A tyrosine on one of the target's helices stood at the centre of this binding site, offering both an aromatic ring to pack against and a backbone open to hydrogen bonding. The target was an HTH tetR-type domain-containing protein from Eubacteriales, and the binder was a 63-residue minibinder with four helices. All structures and changes in binding described here were computed, not measured.

Target sequence: MSAERSISGNTRRQLISAIKQLMSTQSFRSIRVNDICDLCHINRKSFYYHYKDKFDLVNNVFYTEFILPASQKHYVSDWDLLSDMSRYMYGCKAFYRNALLIRGQNSFYDYFTATLESICAALAASSPGCTRNSAKFLSRMLASAFEYWLNEKDPLSPESFIATIRPLLLTSGKGLSAVAGYGSDFAALTPNA

Starting binder sequence: MRRNAVSRIGRRGSDEHRRRQRRHQERFNRLLDGPDGPEIRAFLNDDDVDDDDDYMRRYLRDD

Here is the predicted structure of the unmutated complex.
Amino acid sequence: MSAERSISGNTRRQLISAIKQLMSTQSFRSIRVNDICDLCHINRKSFYYHYKDKFDLVNNVFYTEFILPASQKHYVSDWDLLSDMSRYMYGCKAFYRNALLIRGQNSFYDYFTATLESICAALAASSPGCTRNSAKFLSRMLASAFEYWLNEKDPLSPESFIATIRPLLLTSGKGLSAVAGYGSDFAALTPNA
Amino acid sequence: MRRNAVSRIGRRGSDEHRRRQRRHQERFNRLLDGPDGPEIRAFLNDDDVDDDDDYMRRYLRDD
């Protein structure tokens, strides 16, 4: 479109690259906006033109590099979406182990948990005993699992991680379905037959 | 084709994402053109200022 849009896109890309580089070697708390700007030779006015703060920038790494591309793909199941997510985050694990430790308003931990809630809601929709609260609990459990996984000294491969957590979530869903199914079987055994 | 669980956040939300970016950019430009503008410009241009990340958050906080 206009040269301004091309320049803005390049600026955002440079800022994303810079925060990923810095967060791979030092804590989020220690990184100043000046450090980000100096690394990519962008002034602070340009930074704040694009982002409210460094939290906003971190969240936009995930949006730009995972959410947007993934939204354009066709997955056979939401488990394939989770597998793709885990592979992506593992490929950038130095950044994401740091990012998943951020807490407070507009933190990546909250942003990531909200993303997982959408996925957990889709998984829960196939289980009639699950509610909206089921998705909220599952998403927070899963966010904690991602945080633990990526912060281990020698994290499992993404494939092994998903293989480990999938039976736990399926068992929980089956437990709820089994309880509902058990109630149906009990009702069928009542004495009006 | 079945929609995936992040489609609404990403693809269908891309216009919303761009609109939010423009609202932020407009708000930032209004701050620079408003009564606090000289102070904000001085902060943004001073390479020797102790970088207080919270300084700009006071002005750019969502309501």
């Amino acid at each position: 479109m206009s040269a301004e849009r091309s320049i803005s896109g390049n600026t955002r890309r440079q800022l994303i690259s810079a925060i990923k580089q810095l967060m791979s070697t030092q804590s989020f708390r220690s990184i100043r906006v000046n450090d980000i700007c100096d690394l990519c030779h962008i002034n602070r006015k340009s930074f704040y033109y694009h982002y409210k703060d460094k939290f906003d920038l971190v969240n936009n790494v995930f949006y730009t590099e995972f959410i947007l591309p993934a939204s354009q793909k066709h997955y056979v199941s939401d488990w394939d979406l989770l597998s793709d997510m885990s592979r992506y985050m593992y490929g950038c694990k130095a950044f994401y182990r740091n990012a998943l430790l951020i807490r407070g308003q507009n933190s990546f931990y909250d942003y990531f948990t909200a993303t997982l809630e959408s996925i957990c809601a889709a998984l829960a929709a196939s289980s009639p005993g699950c509610t909206r609260n089921s998705a909220k609990f599952l998403s927070r459990m899963l966010a904690s699992a991602f945080e633990y996984w990526l912060n281990e000294k020698d994290p499992l491969s993404p494939e092994s991680f998903i293989a480990t957590i999938r039976p736990l979530l399926l068992t929980s869903g089956k437990g709820l379905s089994a309880v509902a199914g058990y109630g149906s079987d009990f009702a069928a055994l009542t004495p009006n037959a | 084709m079945r929609r995936n669980a992040v489609s609404r956040i990403g693809r269908r939300g891309s216009d919303e994402h761009r609109r939010r970016q423009r609202r932020h950019q407009e708000r930032f430009n209004r701050l620079l053109d408003g009564p606090d503008g000289p102070e904000i410009r001085a902060f943004l241009n001073d390479d020797d200022v102790d970088d207080d990340d919270d300084y700009m958050r006071r002005y750019l906080r969502d309501d």

That tyrosine was target Tyr48. In the starting model, binder His24 hydrogen-bonded to its backbone, while Phe28, Leu44, Met56 and Leu60 gathered around it. Nearby, target Lys52, Asp53 and Lys54 formed salt bridges with the binder, and the binder's first helix lay on a nonpolar patch that included target Ile67, Leu81 and Ile119. Each variant was built on and compared with the parent sequence, meaning the best design up to that point.

## Variant 1: Arg11 and Phe28

With Arg11 to Gln and Phe28 to Leu, the modelled complex seemed more loosely bound. Binder position 11 only grazed target Ser71 in either form. Phe28, in the second helix, had rested against target Lys45, Tyr48 and Tyr49, whereas leucine scarcely reached the tyrosines. Binder Leu32 and Leu60 also lost their packing. Removing the broad aromatic ring was the likelier cause, although neither substitution was tested alone. Both were discarded.

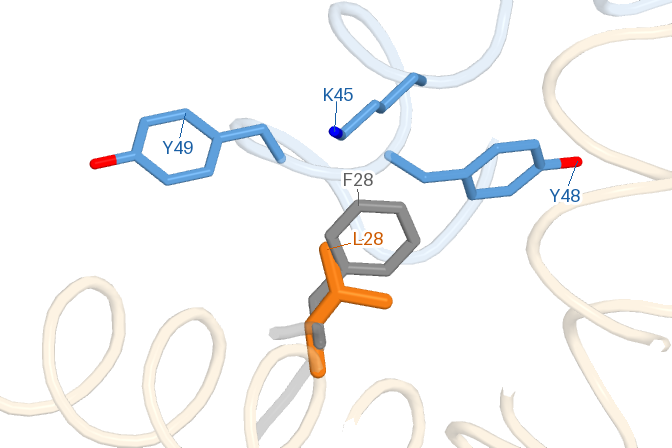
Phe28 to Leu beside target Lys45, Tyr48 and Tyr49, with the old side chain in gray, the new one in orange and target residues in blue. The close-ups each come from a single predicted structure, whose polar contacts are dashed; the text goes by what most predictions agree on, which may be fewer bonds.

## Variant 2: Ile9 and Arg57

Ile9 to Leu and Arg57 to Ala made little difference to predicted binding. In the first helix, Ile9 had packed against target Ile67, which leucine merely brushed. In the fourth, alanine gave up the arginine's salt bridge to target Asp53 and its packing on Phe55. New contacts elsewhere, including a salt bridge from binder Asp50 to target Arg32, may have compensated. The parent sequence was kept.

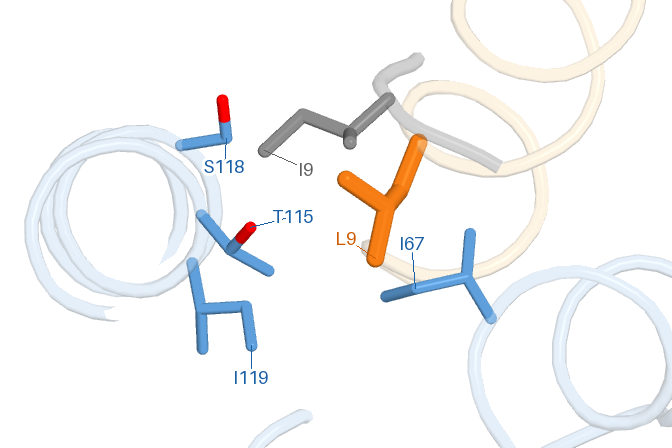
Ile9 to Leu near target Ile67, Thr115, Ser118 and Ile119, with the old binder laid onto the new pose.

## Variant 3: His24

For His24 to Phe, the computed result was weaker binding. Phenylalanine at this second-helix position packed along target Tyr49, His50, Tyr51 and Lys52, but it had no ring nitrogen to maintain the hydrogen bond to the Tyr48 backbone. The wider contact apparently could not repay the loss of that polar interaction, and histidine stayed.

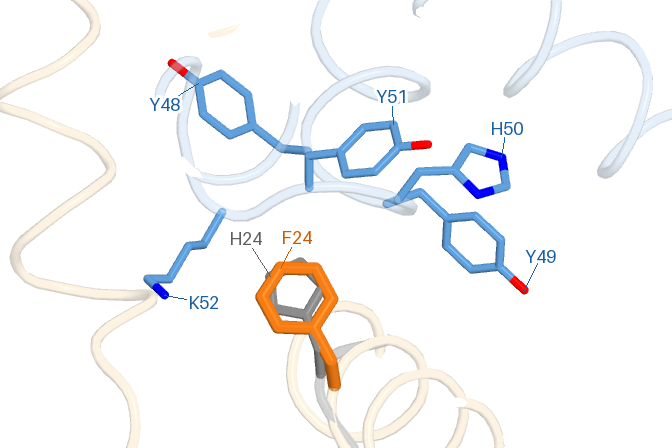
His24 to Phe alongside the target stretch from Tyr48 to Lys52.

## Variant 4: Met56 and Arg57

Given Met56 to Ile and Arg57 to Pro, the binder was expected to bind worse. Isoleucine still met target Tyr48, but proline lost the contacts with target Asp53 and Phe55, and binder Leu60 came away from target Tyr48 and Lys52. Since alanine had been tolerated at position 57, the missing salt bridge seemed an incomplete explanation. Proline lacks a backbone amide hydrogen and may have distorted the fourth helix, though isoleucine could also have contributed. Neither was kept.

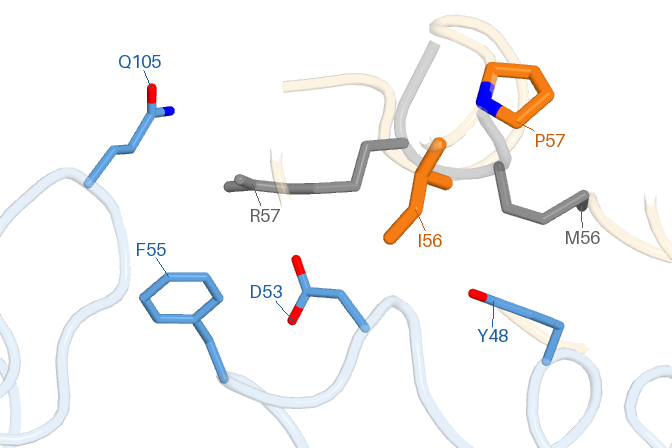
Met56 to Ile and Arg57 to Pro with target Tyr48, Asp53, Phe55 and Gln105.

## Variant 5: Asn4 and Asp51

Predicted binding after Asn4 to Leu and Asp51 to Lys was about the same. Both positions lay in binder loops. Asn4 had hydrogen-bonded to the backbone of target Ala70 and Lys73, while leucine found no steady partner. Position 51 went from skimming target Arg32 to skimming Asn34 and Arg44. The asparagine's bonds thus looked dispensable, perhaps because water competes well for hydrogen bonds near a flexible chain end. The parent sequence was unchanged.

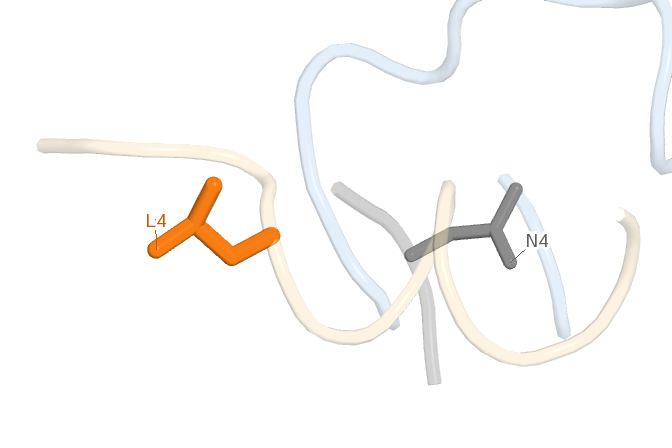
Asn4 to Leu, with the old binder laid onto the new pose and no target residue close enough to draw.

## Variant 6: Ala5 and His24

With Ala5 to Ser and His24 to Ala, the predicted complex seemed far more loosely bound. In the first helix, position 5 traded packing on target Ile119 for a hydrogen bond to Asp78. Alanine at position 24 lost both the bond to the target's Tyr48 backbone and the contact with Lys52. The earlier phenylalanine result pointed toward histidine's removal as a major cost, but serine's share could not be separated. The pair was dropped.

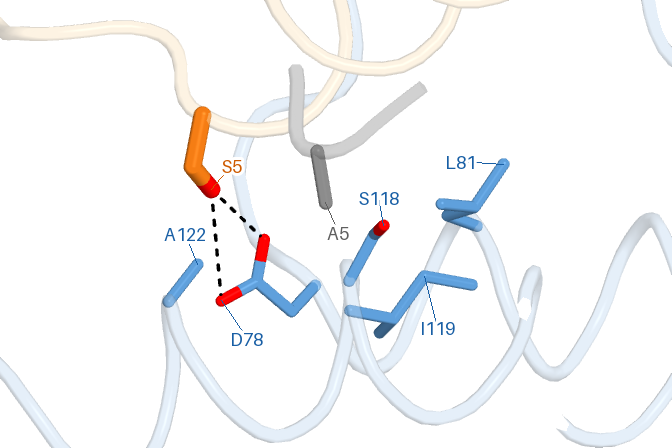
Ala5 to Ser among target Asp78, Leu81, Ser118, Ile119 and Ala122.

## Variant 7: Val6 and Gln21

Val6 to Ala and Gln21 to Met left the binder's predicted hold much as it was. Val6 had nestled among target Ile67, Ala70, Ser71, Leu81 and Ile119, and alanine settled against Tyr75 instead. Binder position 21, in the second helix, remained at the fringe near target Arg12. Valine's extensive contacts apparently overstated its importance, possibly because the first helix could resettle. Neither substitution was carried forward.

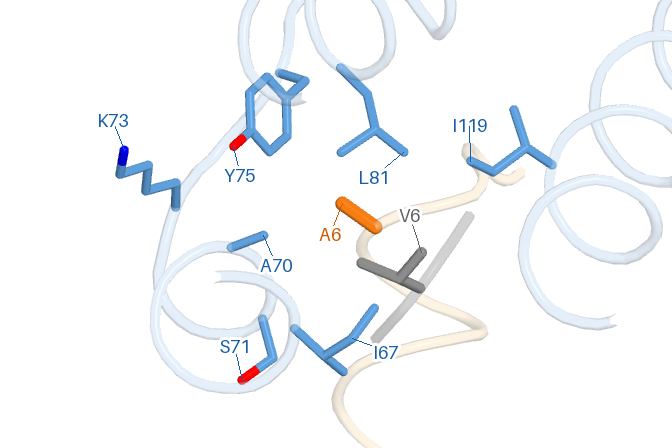
Val6 to Ala with surrounding target residues including Ile67, Ala70, Tyr75 and Leu81.

## Variant 8: Ser14

Tighter binding was computed for Ser14 to Val. Serine, in the second helix, had only glanced off target Tyr63, whereas valine packed against Leu68. Binder Arg8 also gained a salt bridge to target Asp78 and contact with Ala122, while binder Asn4 and Val6 gave up some contact. A small branched hydrocarbon plausibly suited the leucine surface better than a hydroxyl, which is costly to remove from water. This variant became the parent sequence.

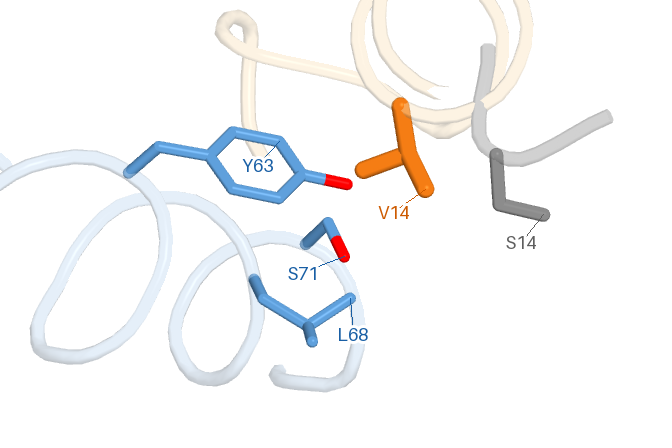
Ser14 to Val near target Tyr63, Leu68 and Ser71.

## Variant 9: Phe43

Given Phe43 to Tyr, the binder was predicted to bind about as well as before. This third-helix residue hydrogen-bonded to target Arg44 through its own backbone, and adding a hydroxyl to the ring left that bond intact. The salt bridge from binder Arg8 to target Asp78 disappeared at no evident cost, hinting that it had not been the main source of the preceding gain. Phenylalanine was retained.

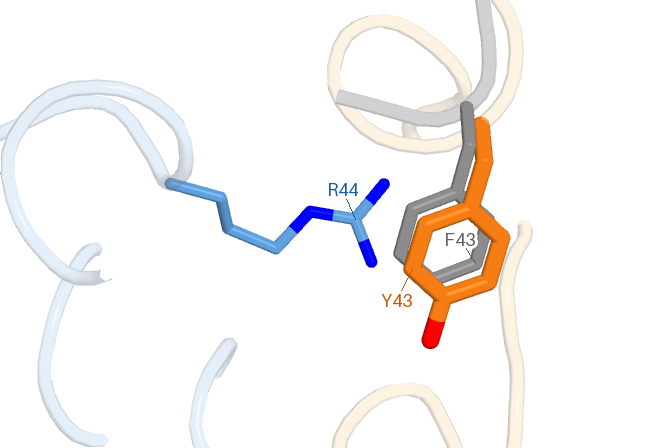
Phe43 to Tyr next to target Arg44.

## Variant 10: Gln25

Binding after Gln25 to Leu was modelled as weaker. Both side chains lay against target Tyr49 from the second helix, so the local contact did not explain the result. Farther away, binder Arg8 lost target Asp78 and Ala122, and binder Leu32 lost target Lys45, which might have reflected a shift in how the binder sat. Glutamine stayed.

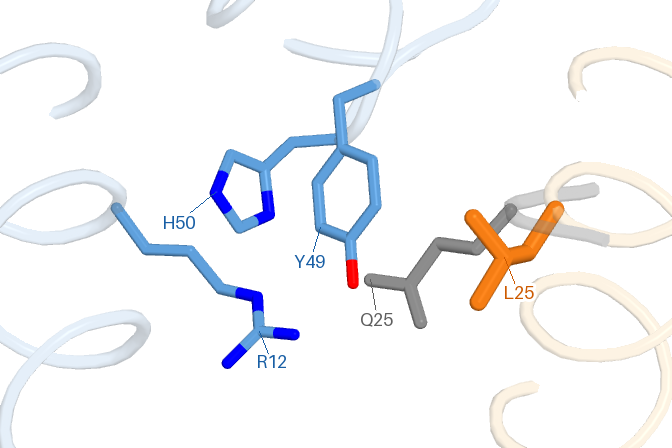
Gln25 to Leu with target Arg12, Tyr49 and His50.

## Variant 11: Leu32 and Asp62

With Leu32 to Arg and Asp62 to Pro, the computed complex seemed much more loosely bound. Leu32, in the second helix, had packed against target Lys45. Arginine made no lasting contact, and binder Phe28 lost that lysine too. In the binder's tail, proline removed the salt bridge from Asp62 to target Lys52. Both substitutions made the binder more positive beside a lysine-rich surface, so either could have done harm. Both were rejected.

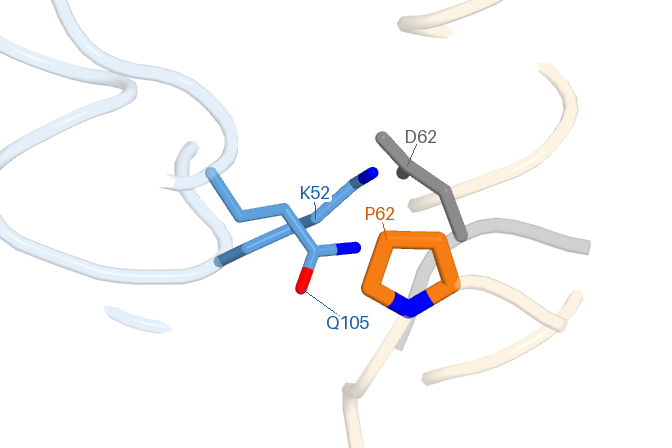
Asp62 to Pro near target Lys52 and Gln105.

## Variant 12: His17 and Arg30

His17 to Thr and Arg30 to Ala, both in the second helix, made the binder bind better in the prediction. Threonine kept the packing on target Tyr63 but gave up histidine's hydrogen bond to Asn60. Position 30 had no steady target contact before or after. The visible gain came in a loop, where binder Asp51 now packed on target Val33 and used its backbone to hydrogen-bond with the Val33 backbone and with Asn34.

The local contacts did not account for this. Removing an arginine may have eased repulsion from the basic site, but neither substitution could be credited alone. Both joined Val14 in the parent sequence.

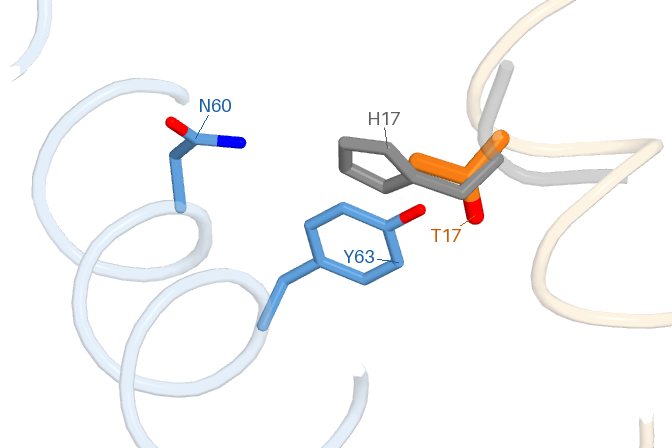
His17 to Thr beside target Asn60 and Tyr63.

## Variant 13: His24

For His24 to Asn, computed binding was far weaker. Asparagine preserved the hydrogen bond to the target's Tyr48 backbone and the packing on Lys52, but lost Tyr51. Binder Asp51 also let go of target Val33 and Asn34. Phenylalanine had offered a ring without the hydrogen bond, asparagine the bond without a ring, and alanine neither. Together they suggested that this position needed both features, and histidine remained.

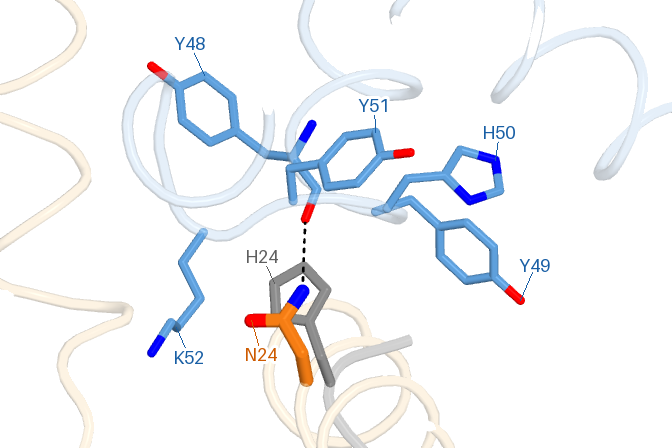
His24 to Asn against target Tyr48, Tyr49, His50, Tyr51 and Lys52.

## Variant 14: Leu60

Once given Leu60 to Gln, the binder was expected to hold the target less well. Leucine, in the fourth helix, had covered target Tyr48 and Lys52, while glutamine kept only the lysine. The binder's acidic loop also rearranged, with Asp47 and Asp52 taking over from Asp51 at target Asn34 and Val33. A polar amide was probably a poorer partner for the tyrosine than leucine's hydrocarbon tip. The substitution was not kept.

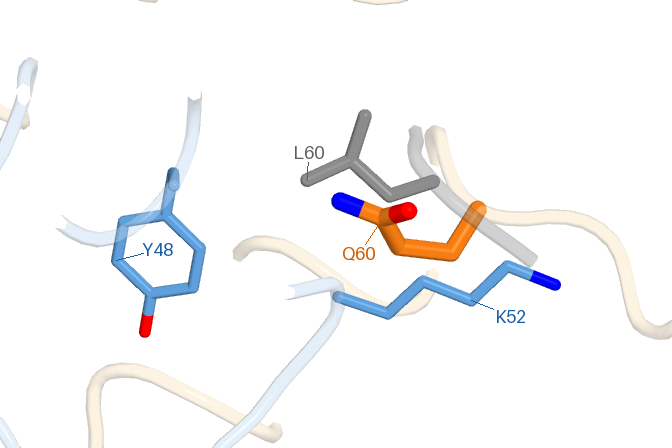
Leu60 to Gln with target Tyr48 and Lys52.

## Variant 15: Ala5 and Asp53

Predicted binding after Ala5 to Ser and Asp53 to Lys was weaker. Serine lost alanine's packing on target Leu81. The binder's Asp53, a loop residue, had hydrogen-bonded to target Tyr48 and the backbone of Lys54, whereas lysine made no steady contact, and neighbouring binder Asp51 lost its backbone bonds as well. Reversing a charge beside a target lysine was a plausible cause. However, Ala5 to Ser had now appeared in two unfavorable pairs and could not be cleared. The parent sequence stood.

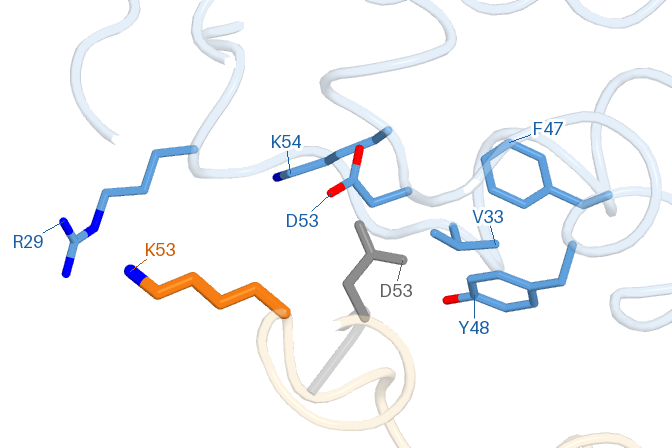
Binder Asp53 to Lys near target residues including Val33, Tyr48, Asp53 and Lys54.

## Variant 16: Val6

With Val6 to Ser, the modelled complex seemed about as tightly bound. In this parent sequence, valine only brushed the target. Serine hydrogen-bonded to the backbone of target Lys73 and packed on Tyr75, and binder Ile9 picked up target Ile119. As with alanine earlier, contacts in this region seemed to exchange with little consequence. Valine was left in place.

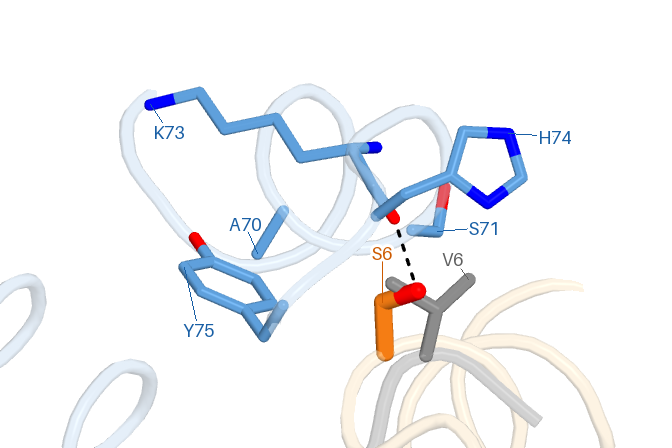
Val6 to Ser alongside target Ala70, Ser71, Lys73, His74 and Tyr75.

## Variant 17: Phe43

Phe43 to Thr was predicted to make the binder bind worse. The backbone hydrogen bond to target Arg44 survived, but binder Asp51 lost target Val33 and Asn34, while binder Asp52 gained a salt bridge to Arg44. Because tyrosine had been tolerated, an aromatic ring may have supported the third helix and the following loop in a way that small, branched threonine could not. The substitution was discarded.

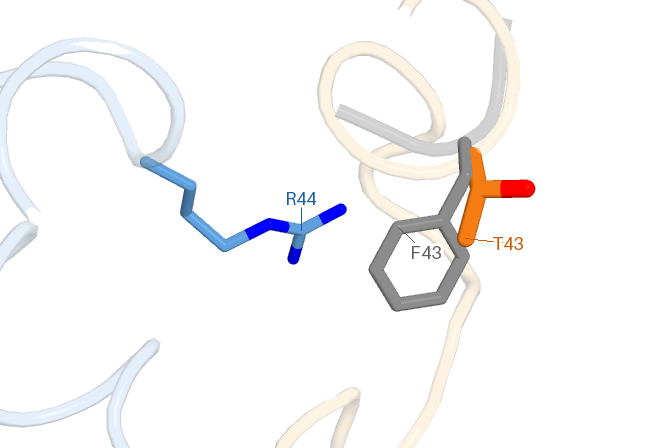
Phe43 to Thr beside target Arg44.

## The resulting design

The best design overall was variant 12, carrying Ser14 to Val, His17 to Thr and Arg30 to Ala. It was predicted to bind better than the starting design, and its interface was modelled with confidence.

Final binder sequence: MRRNAVSRIGRRGVDETRRRQRRHQERFNALLDGPDGPEIRAFLNDDDVDDDDDYMRRYLRDD

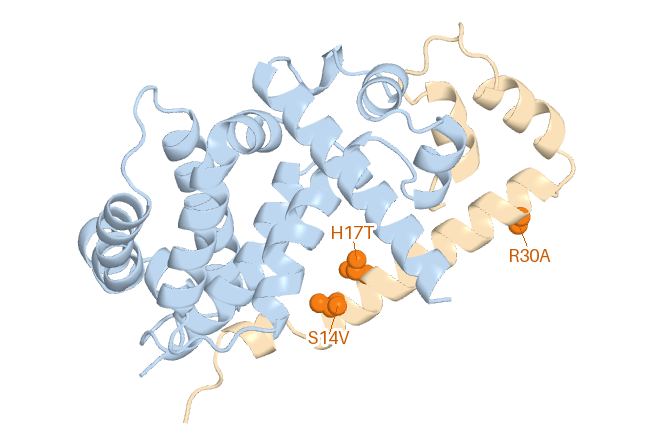
The whole final complex, with the target in pale blue, the binder in pale orange and the side chains that differ from the start as orange spheres.

## What this target wanted from a binder

The predictions favored a binder that enclosed target Tyr48. The clearest requirement was histidine at binder position 24, combining a ring with a hydrogen bond to the target backbone. Around it, they favored nonpolar leucine at 60, glutamine over leucine at 25 and an aromatic residue at 43. Paired substitutions gave less direct support for phenylalanine at 28 and leucine at 32. Farther along the site, a small hydrophobic valine at binder position 14 suited target Tyr63 and Leu68, and threonine at 17 with alanine at 30 was favored as a pair.

The target's basic residues appeared to prefer acidic partners. In the final model, binder Asp50, Asp51 and Asp53 met target Arg32, Arg44 and Lys54, respectively, and the Asp51 backbone was secured at target Val33 and Asn34. Binder positions 4, 6, 9 and 21 tolerated the substitutions tried. The predictions argued against replacing His24 or making the side chains around target Tyr48 smaller or more polar. More tentatively, they also disfavored proline in the fourth helix, and adding positive charge or removing acidic residues near the target's lysines.